Interviewer: What surface does this binder cover?

Designer: A mostly helical patch on a nucleotidyltransferase, where charged side chains lie among hydrophobic ones. A 64-residue minibinder rests two helices against it. All structures and binding outcomes here are computed, not measured.

Interviewer: The target sequence is: MEFINKKEIKLNRKLSYIDKLVLNFVSILEKYVDYVIISGYISILFGRARATEDIDIFIKKIEEKEFSKLYEALDHGGFWCLNAEKVEEIFNYLQDGLAIRFARKKTSIPNFEIKFPKRAIDEETFGDSINVILSGGRIIISSLERQIAFKRYFLKSDKDIEDALHIEEILKINLIMIKLINLRK

The binder starts as: SREAEIELILERLSETIRRAYRRAGGDKKDEEEVYQYLKAVLQGLFPEISDEEVRRLFDEVVAQ

Structure prediction before any mutation:
Amino acid sequence: MEFINKKEIKLNRKLSYIDKLVLNFVSILEKYVDYVIISGYISILFGRARATEDIDIFIKKIEEKEFSKLYEALDHGGFWCLNAEKVEEIFNYLQDGLAIRFARKKTSIPNFEIKFPKRAIDEETFGDSINVILSGGRIIISSLERQIAFKRYFLKSDKDIEDALHIEEILKINLIMIKLINLRK
Amino acid sequence: SREAEIELILERLSETIRRAYRRAGGDKKDEEEVYQYLKAVLQGLFPEISDEEVRRLFDEVVAQ
Repeated sequence: MEFINKKEIKLNRKLSYIDKLVLNFVSILEKYVDYVIISGYISILFGRARATEDIDIFIKKIEEKEFSKLYEALDHGGFWCLNAEKVEEIFNYLQDGLAIRFARKKTSIPNFEIKFPKRAIDEETFGDSINVILSGGRIIISSLERQIAFKRYFLKSDKDIEDALHIEEILKINLIMIKLINLRK
Repeated sequence: SREAEIELILERLSETIRRAYRRAGGDKKDEEEVYQYLKAVLQGLFPEISDEEVRRLFDEVVAQ
């Protein structure tokens, strides 16, 4: 892994099936709305040896009309919503502060769990997001610091603490490289 | 050094913390969540940092 600058990380690993699925999904999503991948998948992306059944994503708040365009694009792209069939009902989940789930048609796992941010600190997720550059494209993730804070303060399960420890090690190992990148300017 | 590493982490976080603090708009629950965010990061990376030092660093960041 290579920290290119404060907001970009390059990963030089072979794309997994999950990586390719994520790249496909976000290539559609980003045409309609700002997104950030949060929790779970990020730990696996950075080498945690565990499975995940869902990829959690924040999207910026949008109105039903714009959401309907996104929904149609996801449907044409081969994805379906597990929550409901009618777009109005699906959008109501988001408005009620609930997650909506999309999967590849004819599957239910893995799935993309999409939600609007709720907390003041969560609203800032988009401003400090990181680009991860893969051989197949770019994905946008929450910052490593945000991953630590979320897992330690909000979630706190044994698995979440283990994920936080992994992210902390990565960040600490790379602090020297980050300092060197700043000095080259 | 530990102080230099803390400074690098604060450089990465300061804008986020300030923006979230302003967004909280005086709401004490939201302000507490912003503080706990910084505390979780600093104490996760640097376990020996005292609560008093975290408070001081937070106050400095949000005063800028």

Each candidate is compared with the parent, the best design so far. What do A20Y, Q36V and Y37L do together?

Designer: Ala20, in binder helix 1, touches target Ile121. In helix 2, Gln36 meets target Tyr153, while Tyr37 lies against target Ile121, Arg146 and Ala149 and hydrogen-bonds to the Arg146 backbone. The candidate ranks far worse, with no reliable placement. Leucine cannot make that hydrogen bond, and tyrosine may crowd position 20, but no single substitution can be blamed.

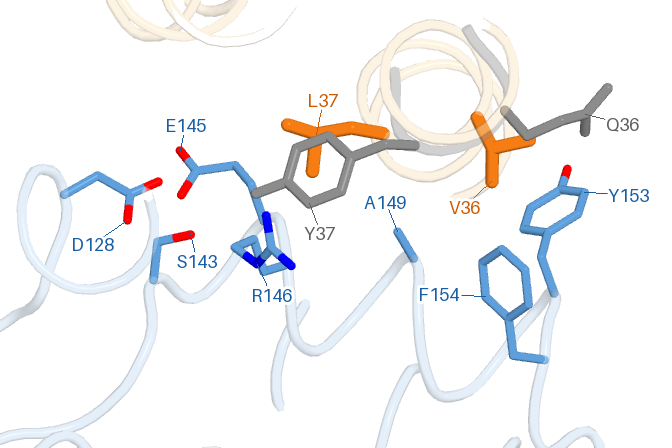
Y37L and Q36V, with old side chains gray, new ones orange, and target residues including Arg146, Ala149 and Tyr153 blue. In every panel, a dashed line is a polar contact in that particular model; some don't hold up in repeat predictions, and the text doesn't count them.

Interviewer: What about L8F?

Designer: Leu8, in helix 1, only grazes target Leu175, Lys179 and Asn182. The substitution is predicted to be neutral, so the parent stays. Phenylalanine reaches all three plus Ile178, showing that more contact need not improve a design.

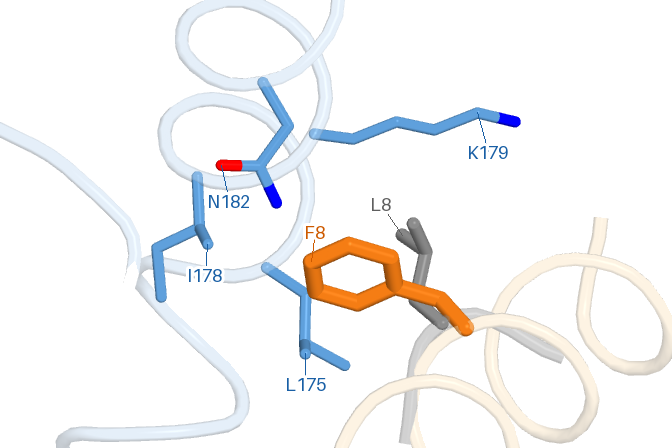
L8F beside target Leu175, Ile178, Lys179 and Asn182.

Interviewer: And T16H?

Designer: Thr16, further along helix 1, touches and hydrogen-bonds to target Asp128. This candidate ranks about level and is not kept. Histidine contacts target Gly127 and Asp128 without that bond, and binder Tyr37 loses its hydrogen bond too. The added packing may offset those losses.

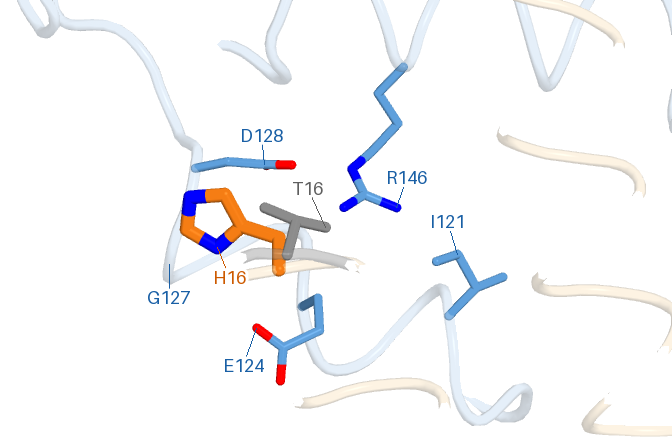
T16H with target Gly127, Asp128 and Arg146.

Interviewer: How does A40S fare?

Designer: Ala40, in helix 2, sits against target Ala149. The predicted effect is strongly negative. No dependable complex emerges, so there are no contacts to explain why one added hydroxyl costs this parent so much.

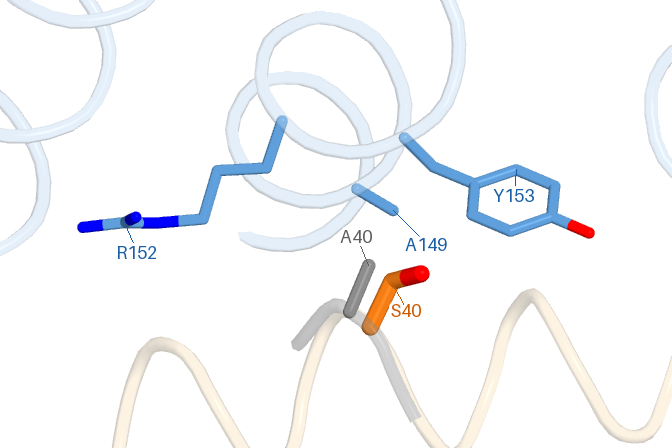
A40S near target Ala149, Arg152 and Tyr153.

Interviewer: What happens with L45I?

Designer: Leu45, at the end of helix 2, nestles among target Ile148, Glu168, Leu171 and Lys172, and its backbone hydrogen-bonds to Lys172. Isoleucine comes out behind in the prediction. It keeps all those contacts, so the cause is unclear, though branching nearer the backbone may fit less well.

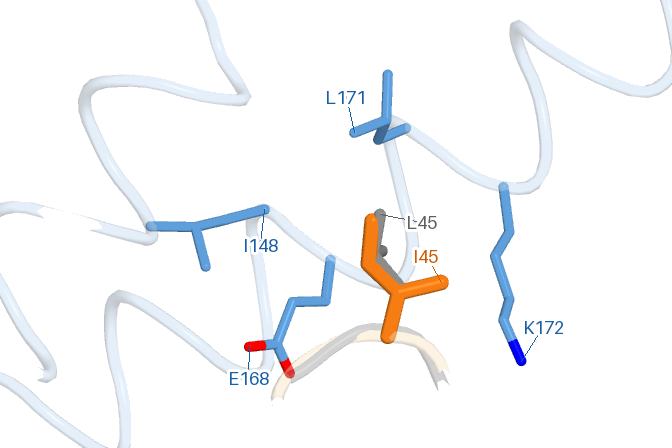
L45I among target Ile148, Glu168, Leu171 and Lys172.

Interviewer: And R12L?

Designer: Arg12, in helix 1, lies against target Glu145 and forms a salt bridge with it. The substitution is predicted to be highly deleterious, and the binder has no convincing pose. Leucine probably leaves that carboxylate without its charged partner.

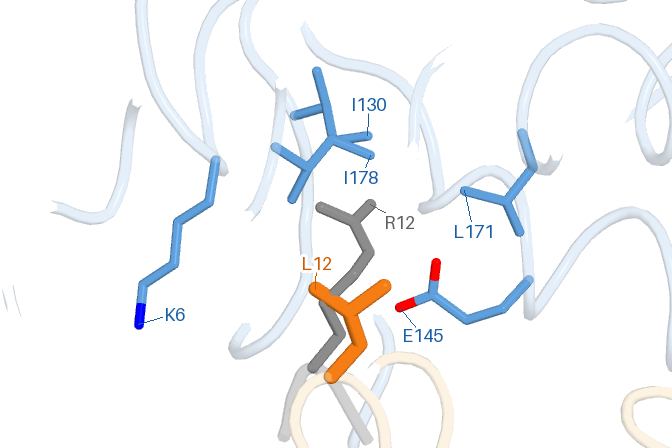
R12L near target Glu145, Leu171 and Ile178.

Interviewer: What about E5I, E33D and V41R combined?

Designer: Glu5, in helix 1, touches target Leu175. In helix 2, Glu33 touches target Arg119, and Val41 meets target Glu145 and Ala149. The combination ranks far worse and cannot be placed with confidence. Arginine may be too large for the space valine fills, but its effect is not isolated.

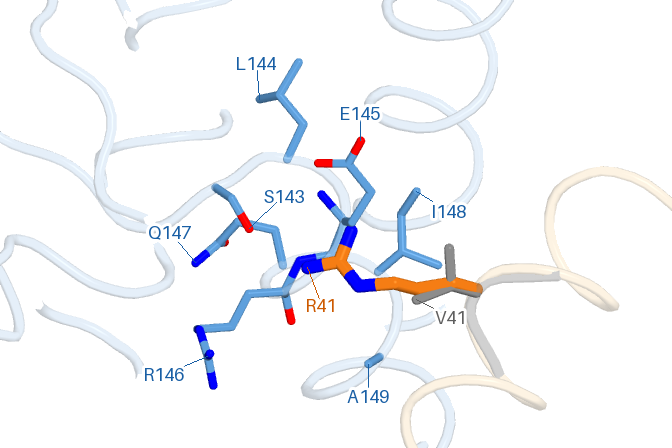
V41R laid onto the parent's pose, with target Glu145, Ile148 and Ala149.

Interviewer: What does E5A do?

Designer: It trims the binder glutamate that rests on target Leu175. The prediction is essentially unchanged, and the starting design remains the parent. Alanine hardly reaches Leu175, suggesting that this contact contributes little.

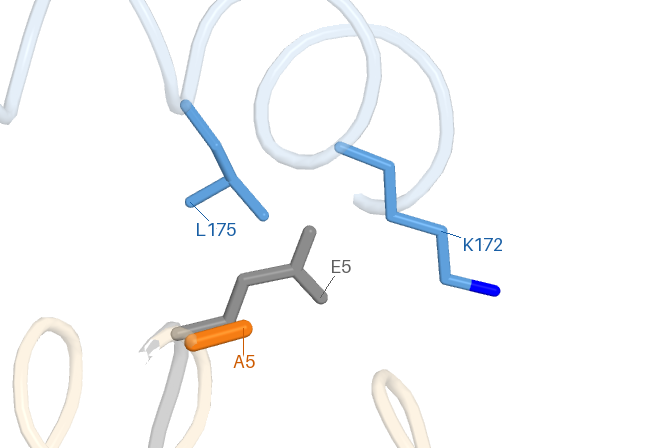
E5A with target Lys172 and Leu175.

Interviewer: And D30E?

Designer: Asp30, in helix 2, touches target Ala120. This candidate comes out ahead in the prediction and becomes the parent. Glu30 keeps the contact and adds a hydrogen bond to the Ala120 backbone, while binder Leu8 gains contact with target Ile178. The extra methylene probably brings the carboxylate within reach of the backbone.

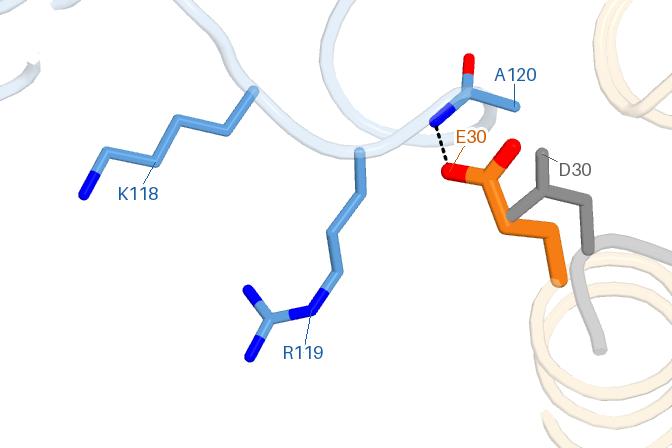
D30E beside target Lys118, Arg119 and Ala120.

Interviewer: How does T16H fare on this parent?

Designer: Binder Thr16 still touches and hydrogen-bonds to target Asp128. Here the predicted effect is negative. Histidine again trades the bond for contact with target Gly127. Binder Glu5 gains contact with target Leu175, but binder Arg12 loses its packing against target Glu145. The larger ring may disturb its neighbours at a cost that depends on the parent.

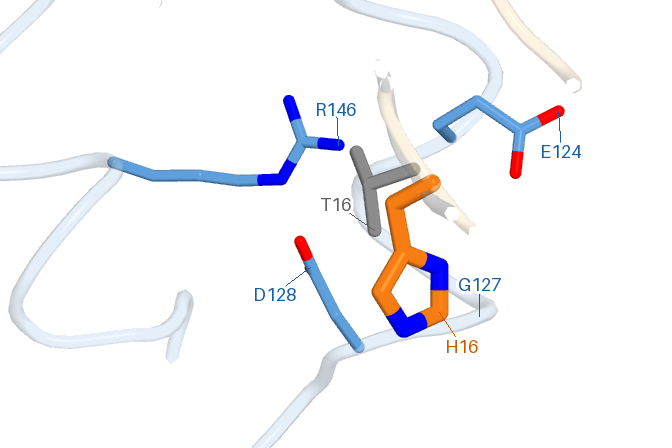
T16H near target Glu124, Gly127 and Asp128.

Interviewer: What about L38M?

Designer: Leu38, in helix 2, has no consistent contact with the target. The substitution is predicted to be beneficial and is carried forward. Methionine has none either, so contacts do not explain the gain. It might alter packing within the binder.

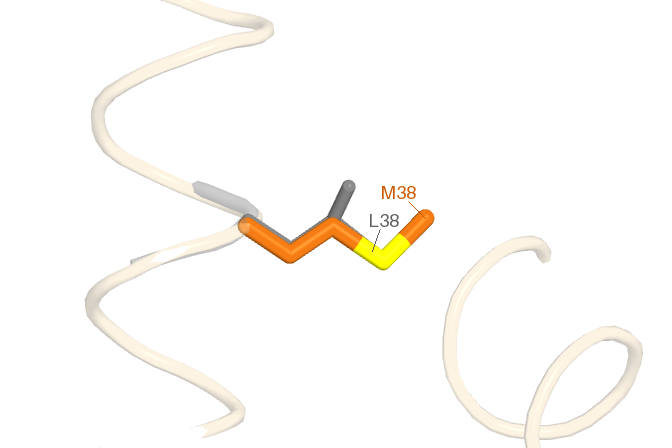
L38M, with no target residue close enough to draw.

Interviewer: And R12H, A20V and E33D together?

Designer: Binder Arg12 pairs with target Glu145, and binder Ala20 touches target Ile121. In this parent, Glu33 forms a salt bridge with target Arg119 and touches Phe154. The candidate ranks far worse. His12 contacts target Leu175 instead of Glu145, and Val20 meets target Ala120, Ile121 and Glu124. Asp33 leaves Arg119, hydrogen-bonding to target Tyr153 while keeping Phe154. Binder Ile9, Thr16 and Arg19 also lose contacts. The missing salt bridges are a plausible cause, though the substitutions cannot be separated.

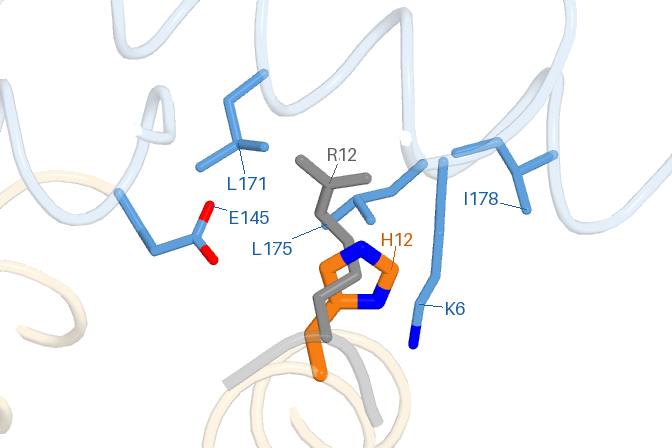
R12H with target Glu145, Leu171 and Leu175.

Interviewer: What happens with L8K, R12F and R23H?

Designer: All lie in helix 1. Leu8 touches target Leu175 and Lys179, and Arg12 pairs with target Glu145. Arg23 rests on target Ala120 and Glu123 and forms a salt bridge with Glu124. This comes out far behind in the prediction, without a trustworthy pose. Neither phenylalanine nor a mostly uncharged histidine is likely to replace arginine opposite a glutamate, although the new lysine may also contribute.

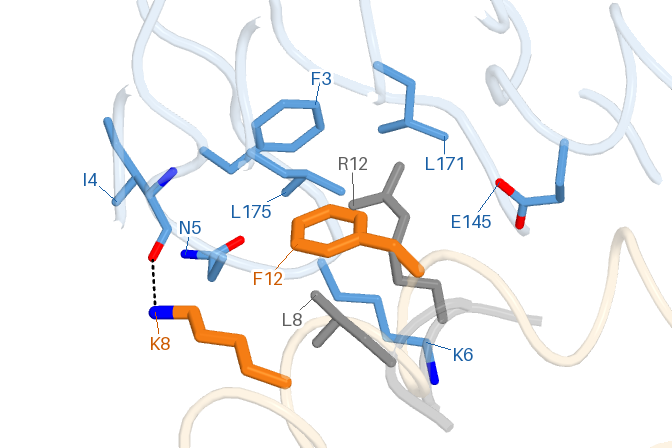
R12F and L8K near target Glu145, Leu171 and Leu175.

Interviewer: How about R23Y, E33G and F46L?

Designer: Binder Arg23 and Glu33 form salt bridges with target Glu124 and Arg119, respectively, and Phe46, in a binder loop, touches target Lys172. The set is predicted to be strongly deleterious. Tyr23 keeps contact with target Ala120 and Glu123 but has no salt bridge, while Gly33 and Leu46 make no lasting contact. Binder Ile9 loses target Leu171 and Leu175, and binder Leu45 loses its backbone hydrogen bond. These scattered losses probably add up.

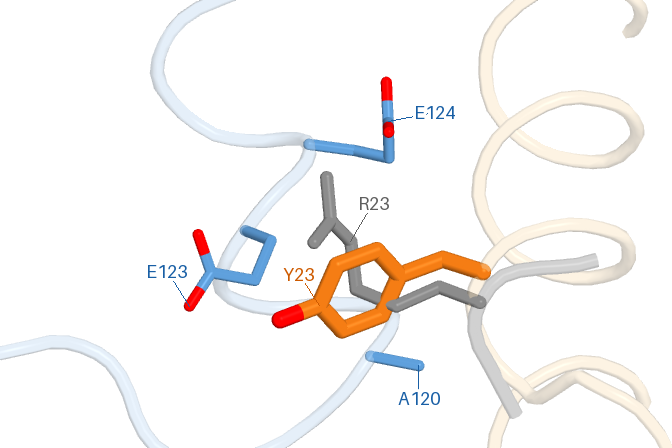
R23Y beside target Ala120, Glu123 and Glu124.

Interviewer: And L8I, R19N and E33D?

Designer: Binder Leu8 touches target Leu175 and Lys179. Arg19, in helix 1, forms a salt bridge with target Glu124, as binder Glu33 does with target Arg119. The candidate ranks better, and all three substitutions enter the parent. Ile8 contacts target Ile178 and Lys179, Asn19 touches Glu124 without the charge pairing, and Asp33 keeps both the Arg119 bridge and the contact with target Phe154. Binder Arg12 and Glu30 gain contact with target Ile178 and Arg119, respectively, while binder Ile9 loses target Leu171. Closer packing around Ile178 may help, but the credit belongs to the set.

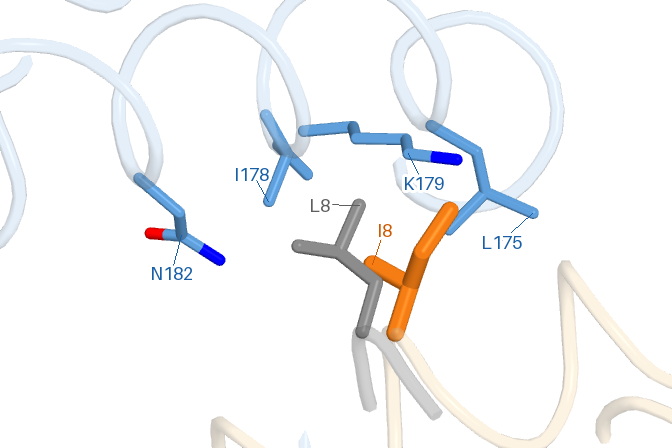
L8I with target Leu175, Ile178, Lys179 and Asn182.

Interviewer: What does A40K do?

Designer: Binder Ala40 still faces target Ala149. Lysine ranks worse. It touches Ala149 and reaches target Tyr153, but target Arg119 loses its contact with binder Glu30 and its salt bridge with binder Asp33. The long, charged side chain may shift helix 2.

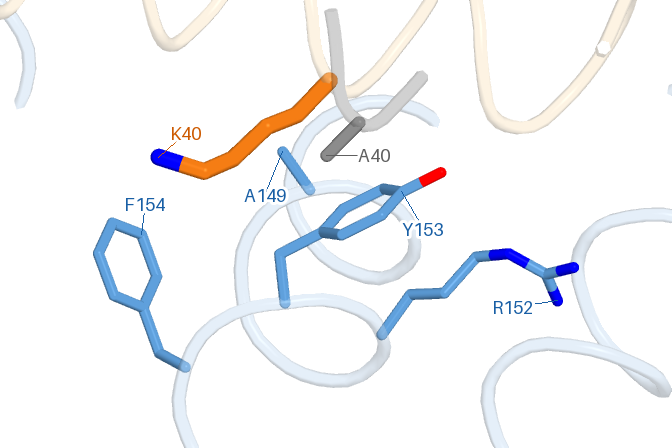
A40K near target Ala149, Tyr153 and Phe154.

Interviewer: And A40S on this parent?

Designer: It replaces the same alanine opposite target Ala149. This time it is predicted to be neutral, and the parent stays. Serine preserves the contact. Since it ranks far worse in the starting design, the intervening substitutions may make the interface more tolerant.

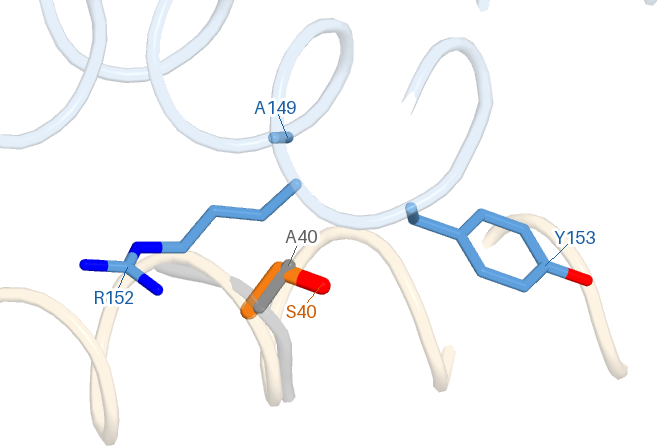
A40S beside target Ala149, Arg152 and Tyr153.

Interviewer: Which design is best overall?

Designer: The one carrying L8I, R19N, D30E, E33D and L38M. It ranks far better than the start, and its interface is predicted with confidence. Its sequence is: SREAEIEIILERLSETIRNAYRRAGGDKKEEEDVYQYMKAVLQGLFPEISDEEVRRLFDEVVAQ

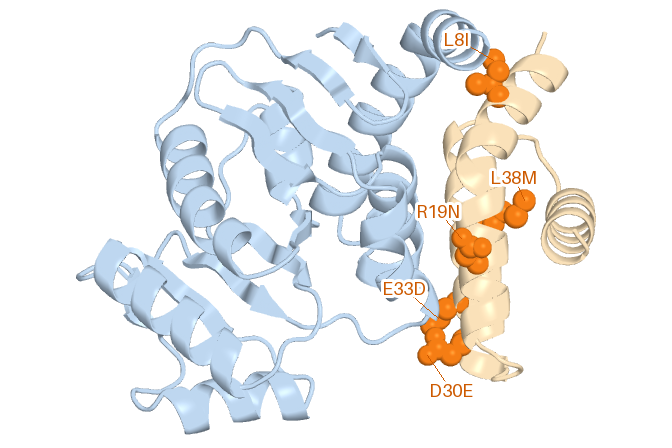
The whole final complex, with the target pale blue, the binder pale orange, and side chains that differ from the start as orange spheres.

Interviewer: What does this target want from a binder?

Designer: The predictions favor matched charges. On helix 1, that means Arg12 opposite target Glu145, since every candidate replacing it falls far behind, and Arg23 opposite target Glu124, though that evidence comes only from combined substitutions. On helix 2, they favor acidic residues, with Glu30 reaching the target's Ala120 backbone and position 33 pairing with target Arg119.

Around those charges, they favor fit over bulk. Binder Leu45 suits the patch around target Ile148 and Leu171 better than isoleucine does. Thr16 supplies a hydrogen bond to target Asp128, and alanine is the safest choice at position 40. Binder Ile8, Ala20, Tyr37 and Val41 provide packing in the best design, although none is assessed alone. Met38 helps without steady target contact, and position 5 tolerates alanine.

The predictions argue against removing the charge at position 12, putting histidine at 16 or placing lysine at 40. They also warn against assuming that a substitution behaves alike in every parent.